A phenylalanine on a helix, with acidic residues close by, is the landmark of this site on a bacterial DUF5667 domain-containing protein. The binder is a nanobody that reaches across the site's helices to a neighboring loop. All structures and binding effects here are computed, and none has been tested by experiment.

Target sequence: MKRFRKLLLASLALLFLASLAHGQTIQKDYLSNLEADKIRDAETPNERIKLFLTFADDRLKKFQYELDHPSQTRHSEILNYLMNSYIGCVDDASDLIQEGIEKQQNIRAGIDLMSNKAKEFLEILKKISADAKEIEIYKFNLDDAIEGTQDAISDAEKAKKNVAPAPTRRKN

Starting nanobody: QVQLVESGGGLVQPRGSLRLSCAASGFTLSYYSVSWYRQAPGKEREMVSTISRRGDRTNYSDSVKGRFTISRDNAKNTVYLHMNSLKPEDTAVYYCNADYGPGGPWGQGTQVTVSS

Predicted complex (target, then binder):
Amino acid sequence: MKRFRKLLLASLALLFLASLAHGQTIQKDYLSNLEADKIRDAETPNERIKLFLTFADDRLKKFQYELDHPSQTRHSEILNYLMNSYIGCVDDASDLIQEGIEKQQNIRAGIDLMSNKAKEFLEILKKISADAKEIEIYKFNLDDAIEGTQDAISDAEKAKKNVAPAPTRRKN
Amino acid sequence: QVQLVESGGGLVQPRGSLRLSCAASGFTLSYYSVSWYRQAPGKEREMVSTISRRGDRTNYSDSVKGRFTISRDNAKNTVYLHMNSLKPEDTAVYYCNADYGPGGPWGQGTQVTVSS
């Protein structure tokens, strides 16, 4: 037992050191380790924006599923976690867009994707609000997510106007 | 280690004031809305107040409106509950919760006792 454990600890130490050699990944609290790895491994800001919007879509779909198929325990906690995780992902995508504008990065594809996907998300959120199913459980977080999604749409539309339809210059 | 730690409770006279703190460690509180709950002996846990992740939206139960103020300091990873005009019926263990995940962290709570 002690010898086996020492061998296991030595192997884990080598794997940990290899991870440090690849650089540190900043873990977002609401991302799984796999999702955080995907963000770290993405090569461009547009890929990262797309990943966050994919994660936002996943949380919203899981919210709708949990609403229709309540877990036996912690149903309220699951609903509110998923809504907060949704808007966290949208906010992170928006932050990457803003950073990309400031750094003059090539992010037009990410801006267009945000505009299209966030409008789709807003329609889903408004339907959840209108259906009002168990809304007292999550109303505060739903209203926050609607407002945050509207802000993301507004910011993306503003950014599209700053990046004219036929750009002839690109930044590396 | 994901933790929420409540503090600032104590014994106070009626119409007194207390400030409760909810400090997070192991995760970033600014990504979450945070709620204060309380539970008196023999009663169910009830919501007291909620603050949005950016702090621009708040909600209060009817029993505490106008007397309690929730606030957050995201730089300190902490949420506060400022309690004024305390009444004996405010006596309870106070808990905070961030919607971090199912079975998310709950601390031991902090006891508030308002003497009669």

Residues are numbered sequentially along each chain, without an antibody scheme, making that phenylalanine the target's F140. Each mutant is built on and compared with the parent, the best nanobody so far.

Is binding tighter, looser or the same with R53V and G103M? Much looser, by prediction, so the parent stays. Its R53 in CDR2 rests against target I87 and forms salt bridges with D91 and D144, while its G103 backbone in CDR3 hydrogen-bonds to target E77. Valine cannot make those salt bridges, but the mutant has no reliable modeled pose, and either mutation could be responsible.

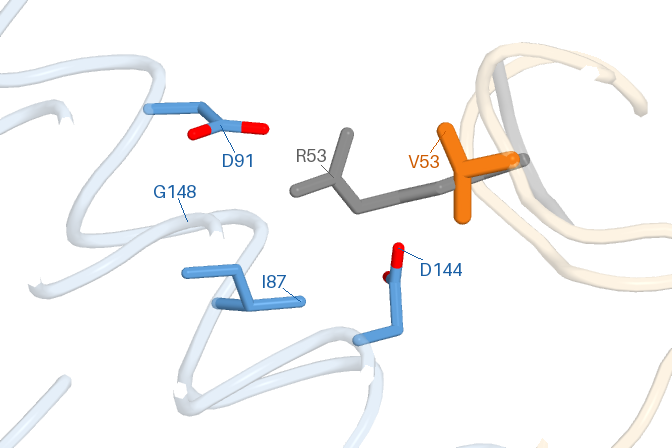
R53V, laid onto the parent's pose near target I87, D91 and D144, with the old side chain gray, the new one orange and target residues blue. Each close-up shows one of several predicted models, with close polar atoms joined by dashes; the discussion ignores those that don't recur across predictions.

Does the T28N and G101W mutant weaken or strengthen the association? It is predicted to weaken it greatly and is dropped. The parent's T28 backbone in CDR1 hydrogen-bonds to target D29, and its G101 in CDR3 grazes target E77 and Y81. Tryptophan may crowd that spot, though the mutant cannot be placed with enough certainty to tell.

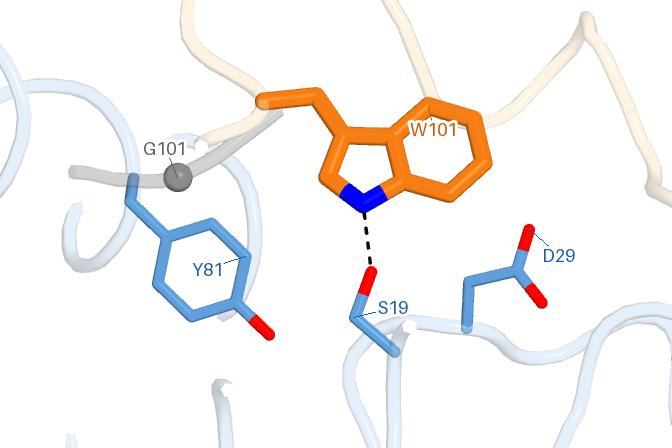
G101W near target S19, D29 and Y81.

Can I order D56S with Y100R without worrying about losing binding? Going by the prediction, yes: binding should improve greatly, and both carry forward. In CDR2, D56S removes a negative charge beside target D144 and E147. In CDR3, Y100R turns simple packing against target D29 into a salt bridge. Both suit an acidic surface, so the credit cannot be divided, and the gain comes despite binder R53 losing its bridge to target D144.

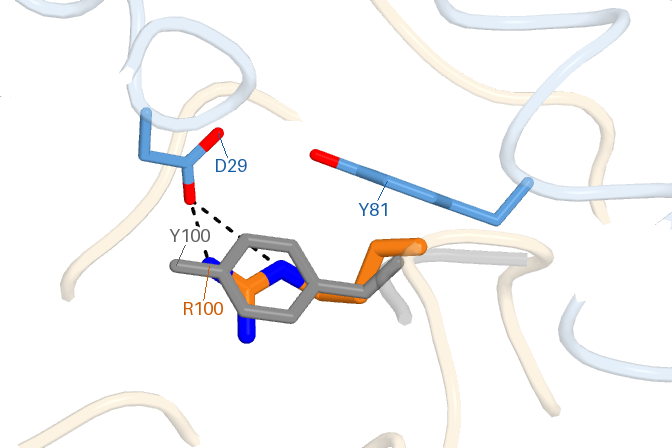
Y100R beside target D29 and Y81.

What is the verdict on R53N? Looser predicted binding, so arginine stays. The binder's R53 lies against target I87 and pairs with D91, whereas the shorter, neutral asparagine only brushes the surface. Reach and positive charge probably matter here, and a new hydrogen bond from binder S56 to target D144 does not compensate.

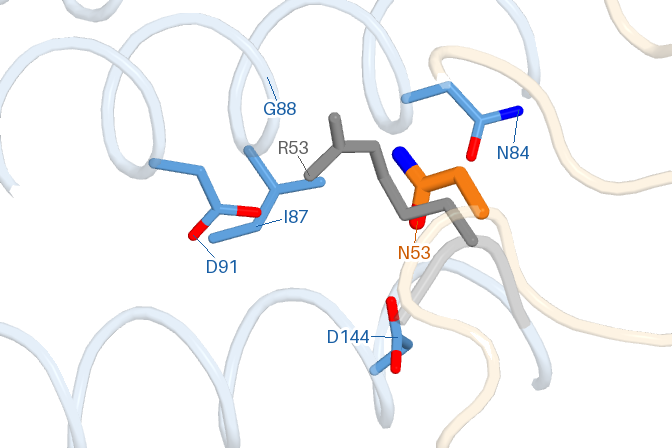
R53N among target N84, I87, D91 and D144.

Do S33N and R100P weaken or strengthen the association? They weaken it sharply in the model, and neither is kept. Binder position 33 in CDR1 retains its hydrogen bond to target N141 but loses those to N84, and proline gives up the salt bridge to target D29. The pose shifts, and binder D99 loses its hold on target N80 and N141. Either mutation could drive this rearrangement.

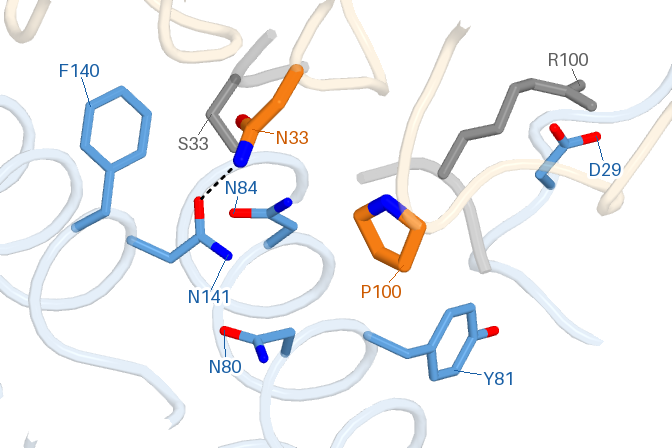
S33N and R100P with target D29, Y81, N84 and N141.

Can I order S56L with P102K and expect to keep binding? No, predicted binding falls steeply, and the parent stands. Its P102 in CDR3 sits against target R74 and I78, while lysine makes only glancing contact and brings a positive charge toward that arginine. S56L puts a greasy side chain beside target E147 with little packing in return. Both look like poor matches, though their effects are not separated.

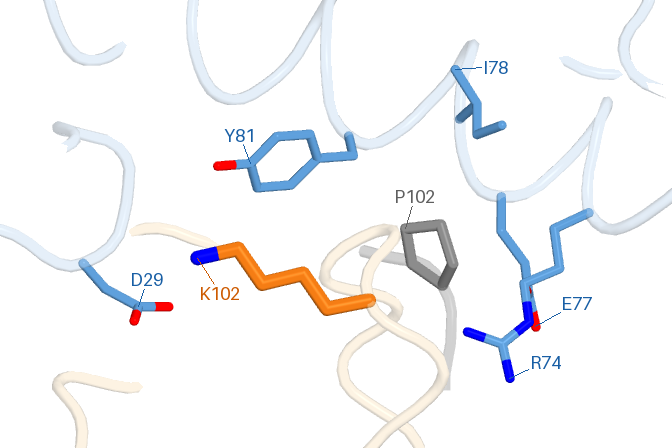
P102K near target R74, I78 and Y81.

Tighter, looser or the same with Y32W? Tighter, the model says, and this becomes the parent. The CDR1 tyrosine packs against and hydrogen-bonds to target D29, whereas tryptophan spreads across target D29, Y30, Y81 and N84. The broader ring apparently spans loop and helix well enough to outweigh losing that hydrogen bond and the salt bridge from binder R57 to target D143.

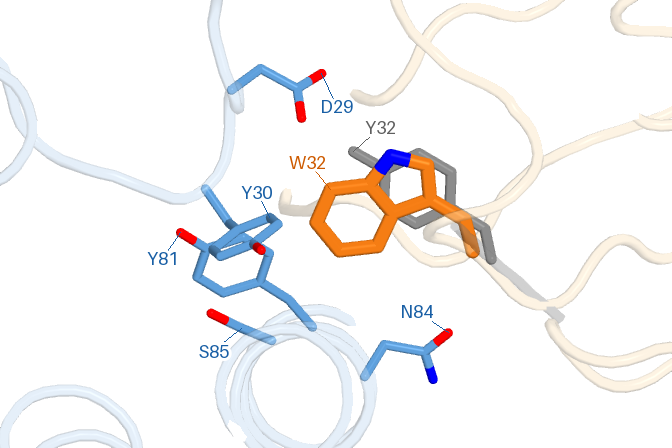
Y32W among target D29, Y30, Y81 and N84.

Does G26N weaken or strengthen the association? It is predicted to do neither appreciably, so glycine stays. This CDR1 position has no lasting contact in the parent, and asparagine merely skims target I26, probably too lightly to matter.

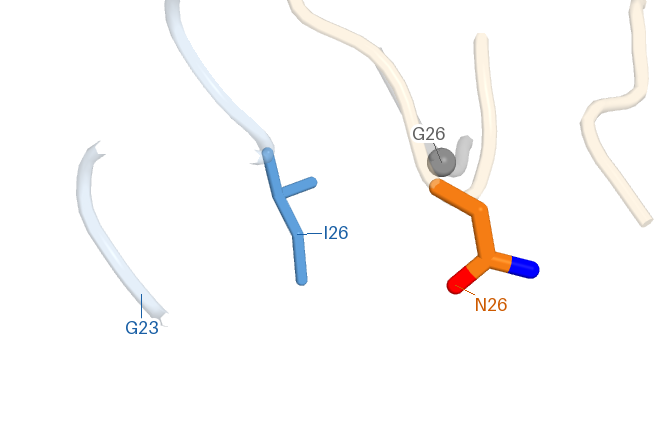
G26N near target G23 and I26.

Is S33T with G101R safe to order? Yes, binding is expected to improve, and both join the parent. Threonine keeps serine's hydrogen bonds to target N84 and N141 and adds packing against F140 and N141, plausibly through its extra methyl group. Where glycine hardly made contact, arginine lies along target Y81 and hydrogen-bonds to the D29 backbone. Either or both could account for the gain.

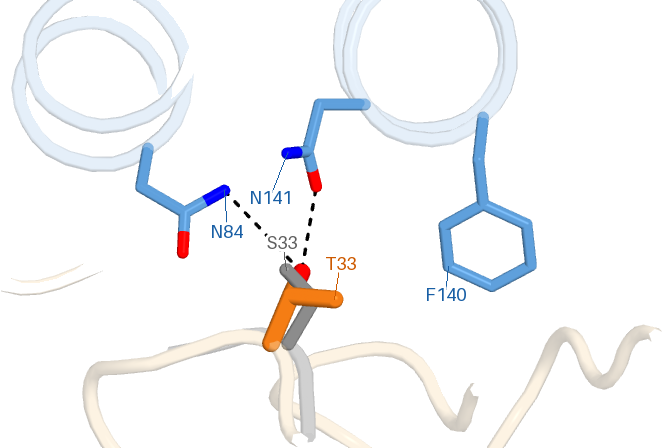
S33T beside target N84, F140 and N141.

What is the verdict on T33W with G103L? Far looser predicted binding, and both are discarded. Tryptophan may be too large for the niche that binder T33 fills among target N84, F140 and N141. Leucine may disturb the backbone hydrogen bond from binder G103 to target E77. Without a trustworthy pose, these remain guesses.

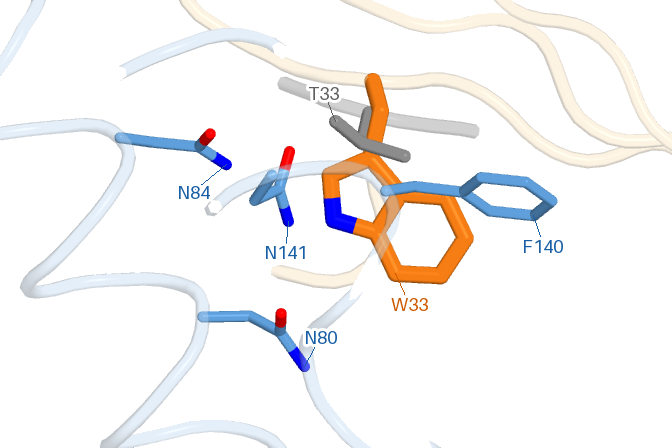
T33W among target N80, N84, F140 and N141.

Does the R54I and R100L mutant weaken or strengthen the association? It weakens it greatly in the model, so both arginines stay. R100L trades the salt bridge with target D29 for faint contact with Y81, while R54I in CDR2 loses only a light touch on target D91. The lost bridge is the likelier cause, although both mutations remove positive charge near an acidic surface.

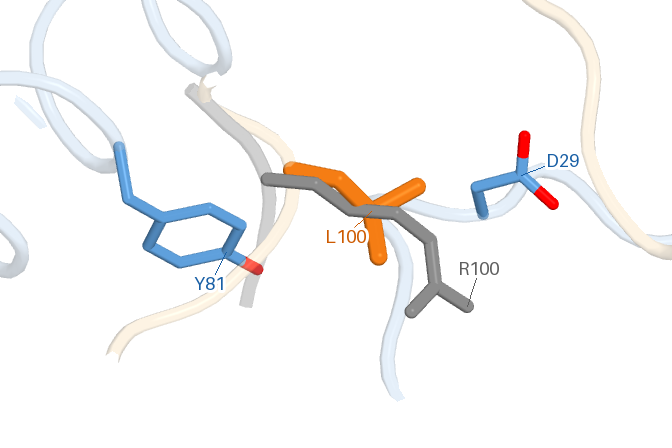
R100L beside target D29 and Y81.

Can I order R57E with R100G without risking binding? No, a large drop is predicted, and the parent is retained. In CDR2, glutamate still packs against target F140, but the salt bridge to E147 gives way to likely repulsion from target D143 and E147. Glycine abandons the bridge to target D29, and binder W32 and T33 also lose contacts. Both mutations plausibly contribute.

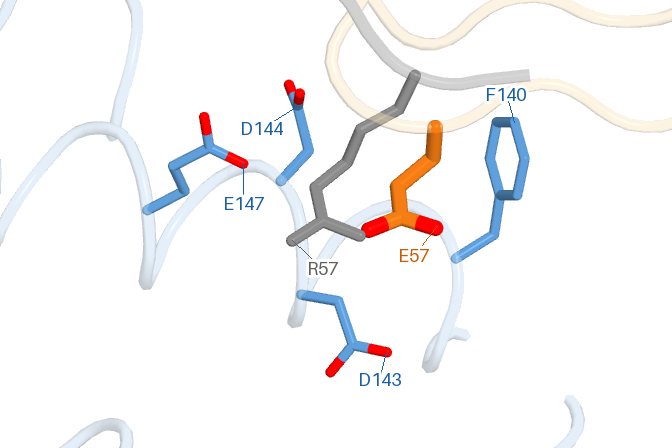
R57E near target F140, D143, D144 and E147.

Is binding tighter, looser or the same with R101M? About the same by prediction, and the parent keeps arginine. Methionine loses the hydrogen bond to the target's D29 backbone and most of the packing on Y81, while binder R54 settles against target D91. The contacts of binder R101 thus seem dispensable, hinting that S33T mattered more in their shared gain.

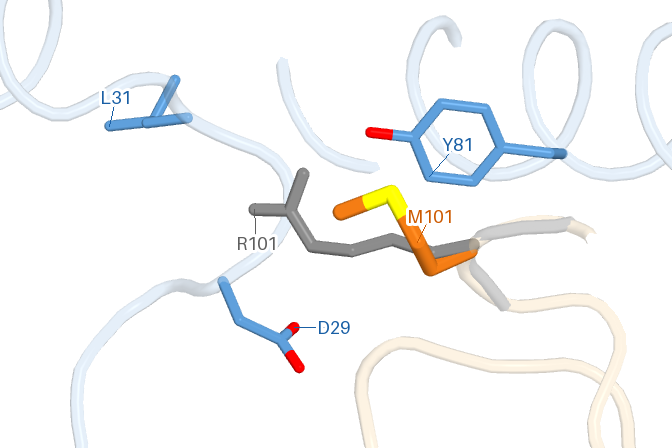
R101M near target D29, L31 and Y81.

Do S30K and R54K weaken or strengthen the association? They are predicted to strengthen it, and both are kept. Binder K54 forms a salt bridge with target D91, which arginine only grazed. Binder Y31 gains packing against target G88 and D92, though the binder's T33 loses some contact. Position 30 in CDR1 has no steady partner before or after, so the bridge is the more visible explanation, but the added charge may help from a distance.

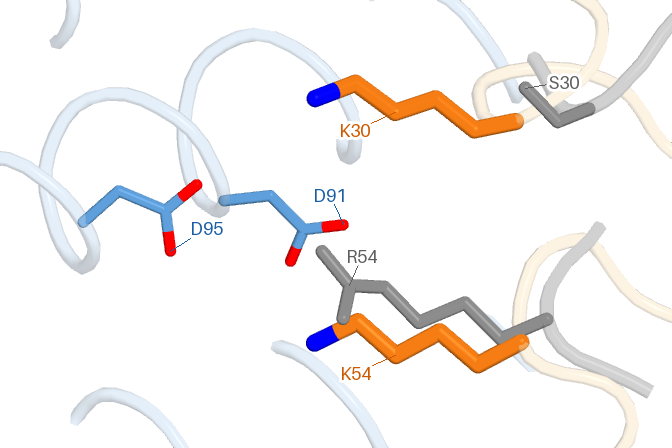
R54K and S30K with target D91 and D95.

Can I order D99W without worrying about binding? No, it is expected to fall a long way, so aspartate stays. Both residues pack against target N80 from CDR3, but tryptophan loses the hydrogen bond to target N141. Binder F27 and Y31 also lose packing, suggesting that the bulky ring disturbs the fit of CDR1.

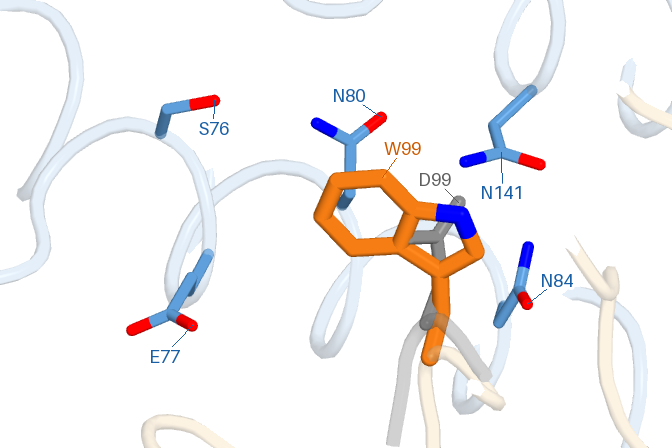
D99W among target E77, N80, N84 and N141.

The best design overall carries S30K, Y32W, S33T, R54K, D56S, Y100R and G101R. It is predicted to bind far better than the starting nanobody, with a confidently modeled interface.

Final nanobody: QVQLVESGGGLVQPRGSLRLSCAASGFTLKYWTVSWYRQAPGKEREMVSTISRKGSRTNYSDSVKGRFTISRDNAKNTVYLHMNSLKPEDTAVYYCNADRRPGGPWGQGTQVTVSS

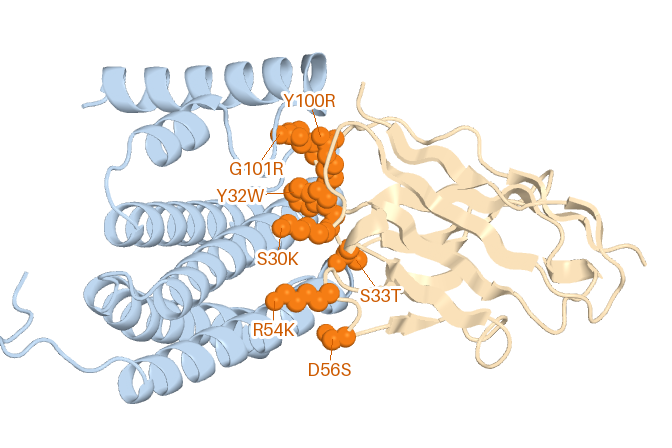
The final complex, with the target pale blue, the binder pale orange and side chains that differ from the start as orange spheres.

What does this target want from a binder? The predictions favor positive side chains facing its acids: binder R100 at target D29, binder R53 and K54 at target D91, and binder R57 at target D143 and E147. They also favor a broad aromatic ring at binder position 32, between the target's loop and helix. Compact polar residues suit binder positions 33 and 99, where threonine and aspartate hydrogen-bond to target N141. Binder T33, T50, S52, R57 and N59 surround target F140, while binder P102 rests against target R74 and I78. Small, neutral serine appears to suit binder position 56, and positions 26 and 101 allow some latitude.

The predictions argue against acidic residues at binder positions 56 and 57, against giving up the arginines at 53 and 100, and against tryptophan at 99. Bulk at binder positions 33 and 103, tryptophan at 101 and lysine at 102 also look risky. Of these warnings, only those for 53 and 99 rest on single mutations, so the others are less certain.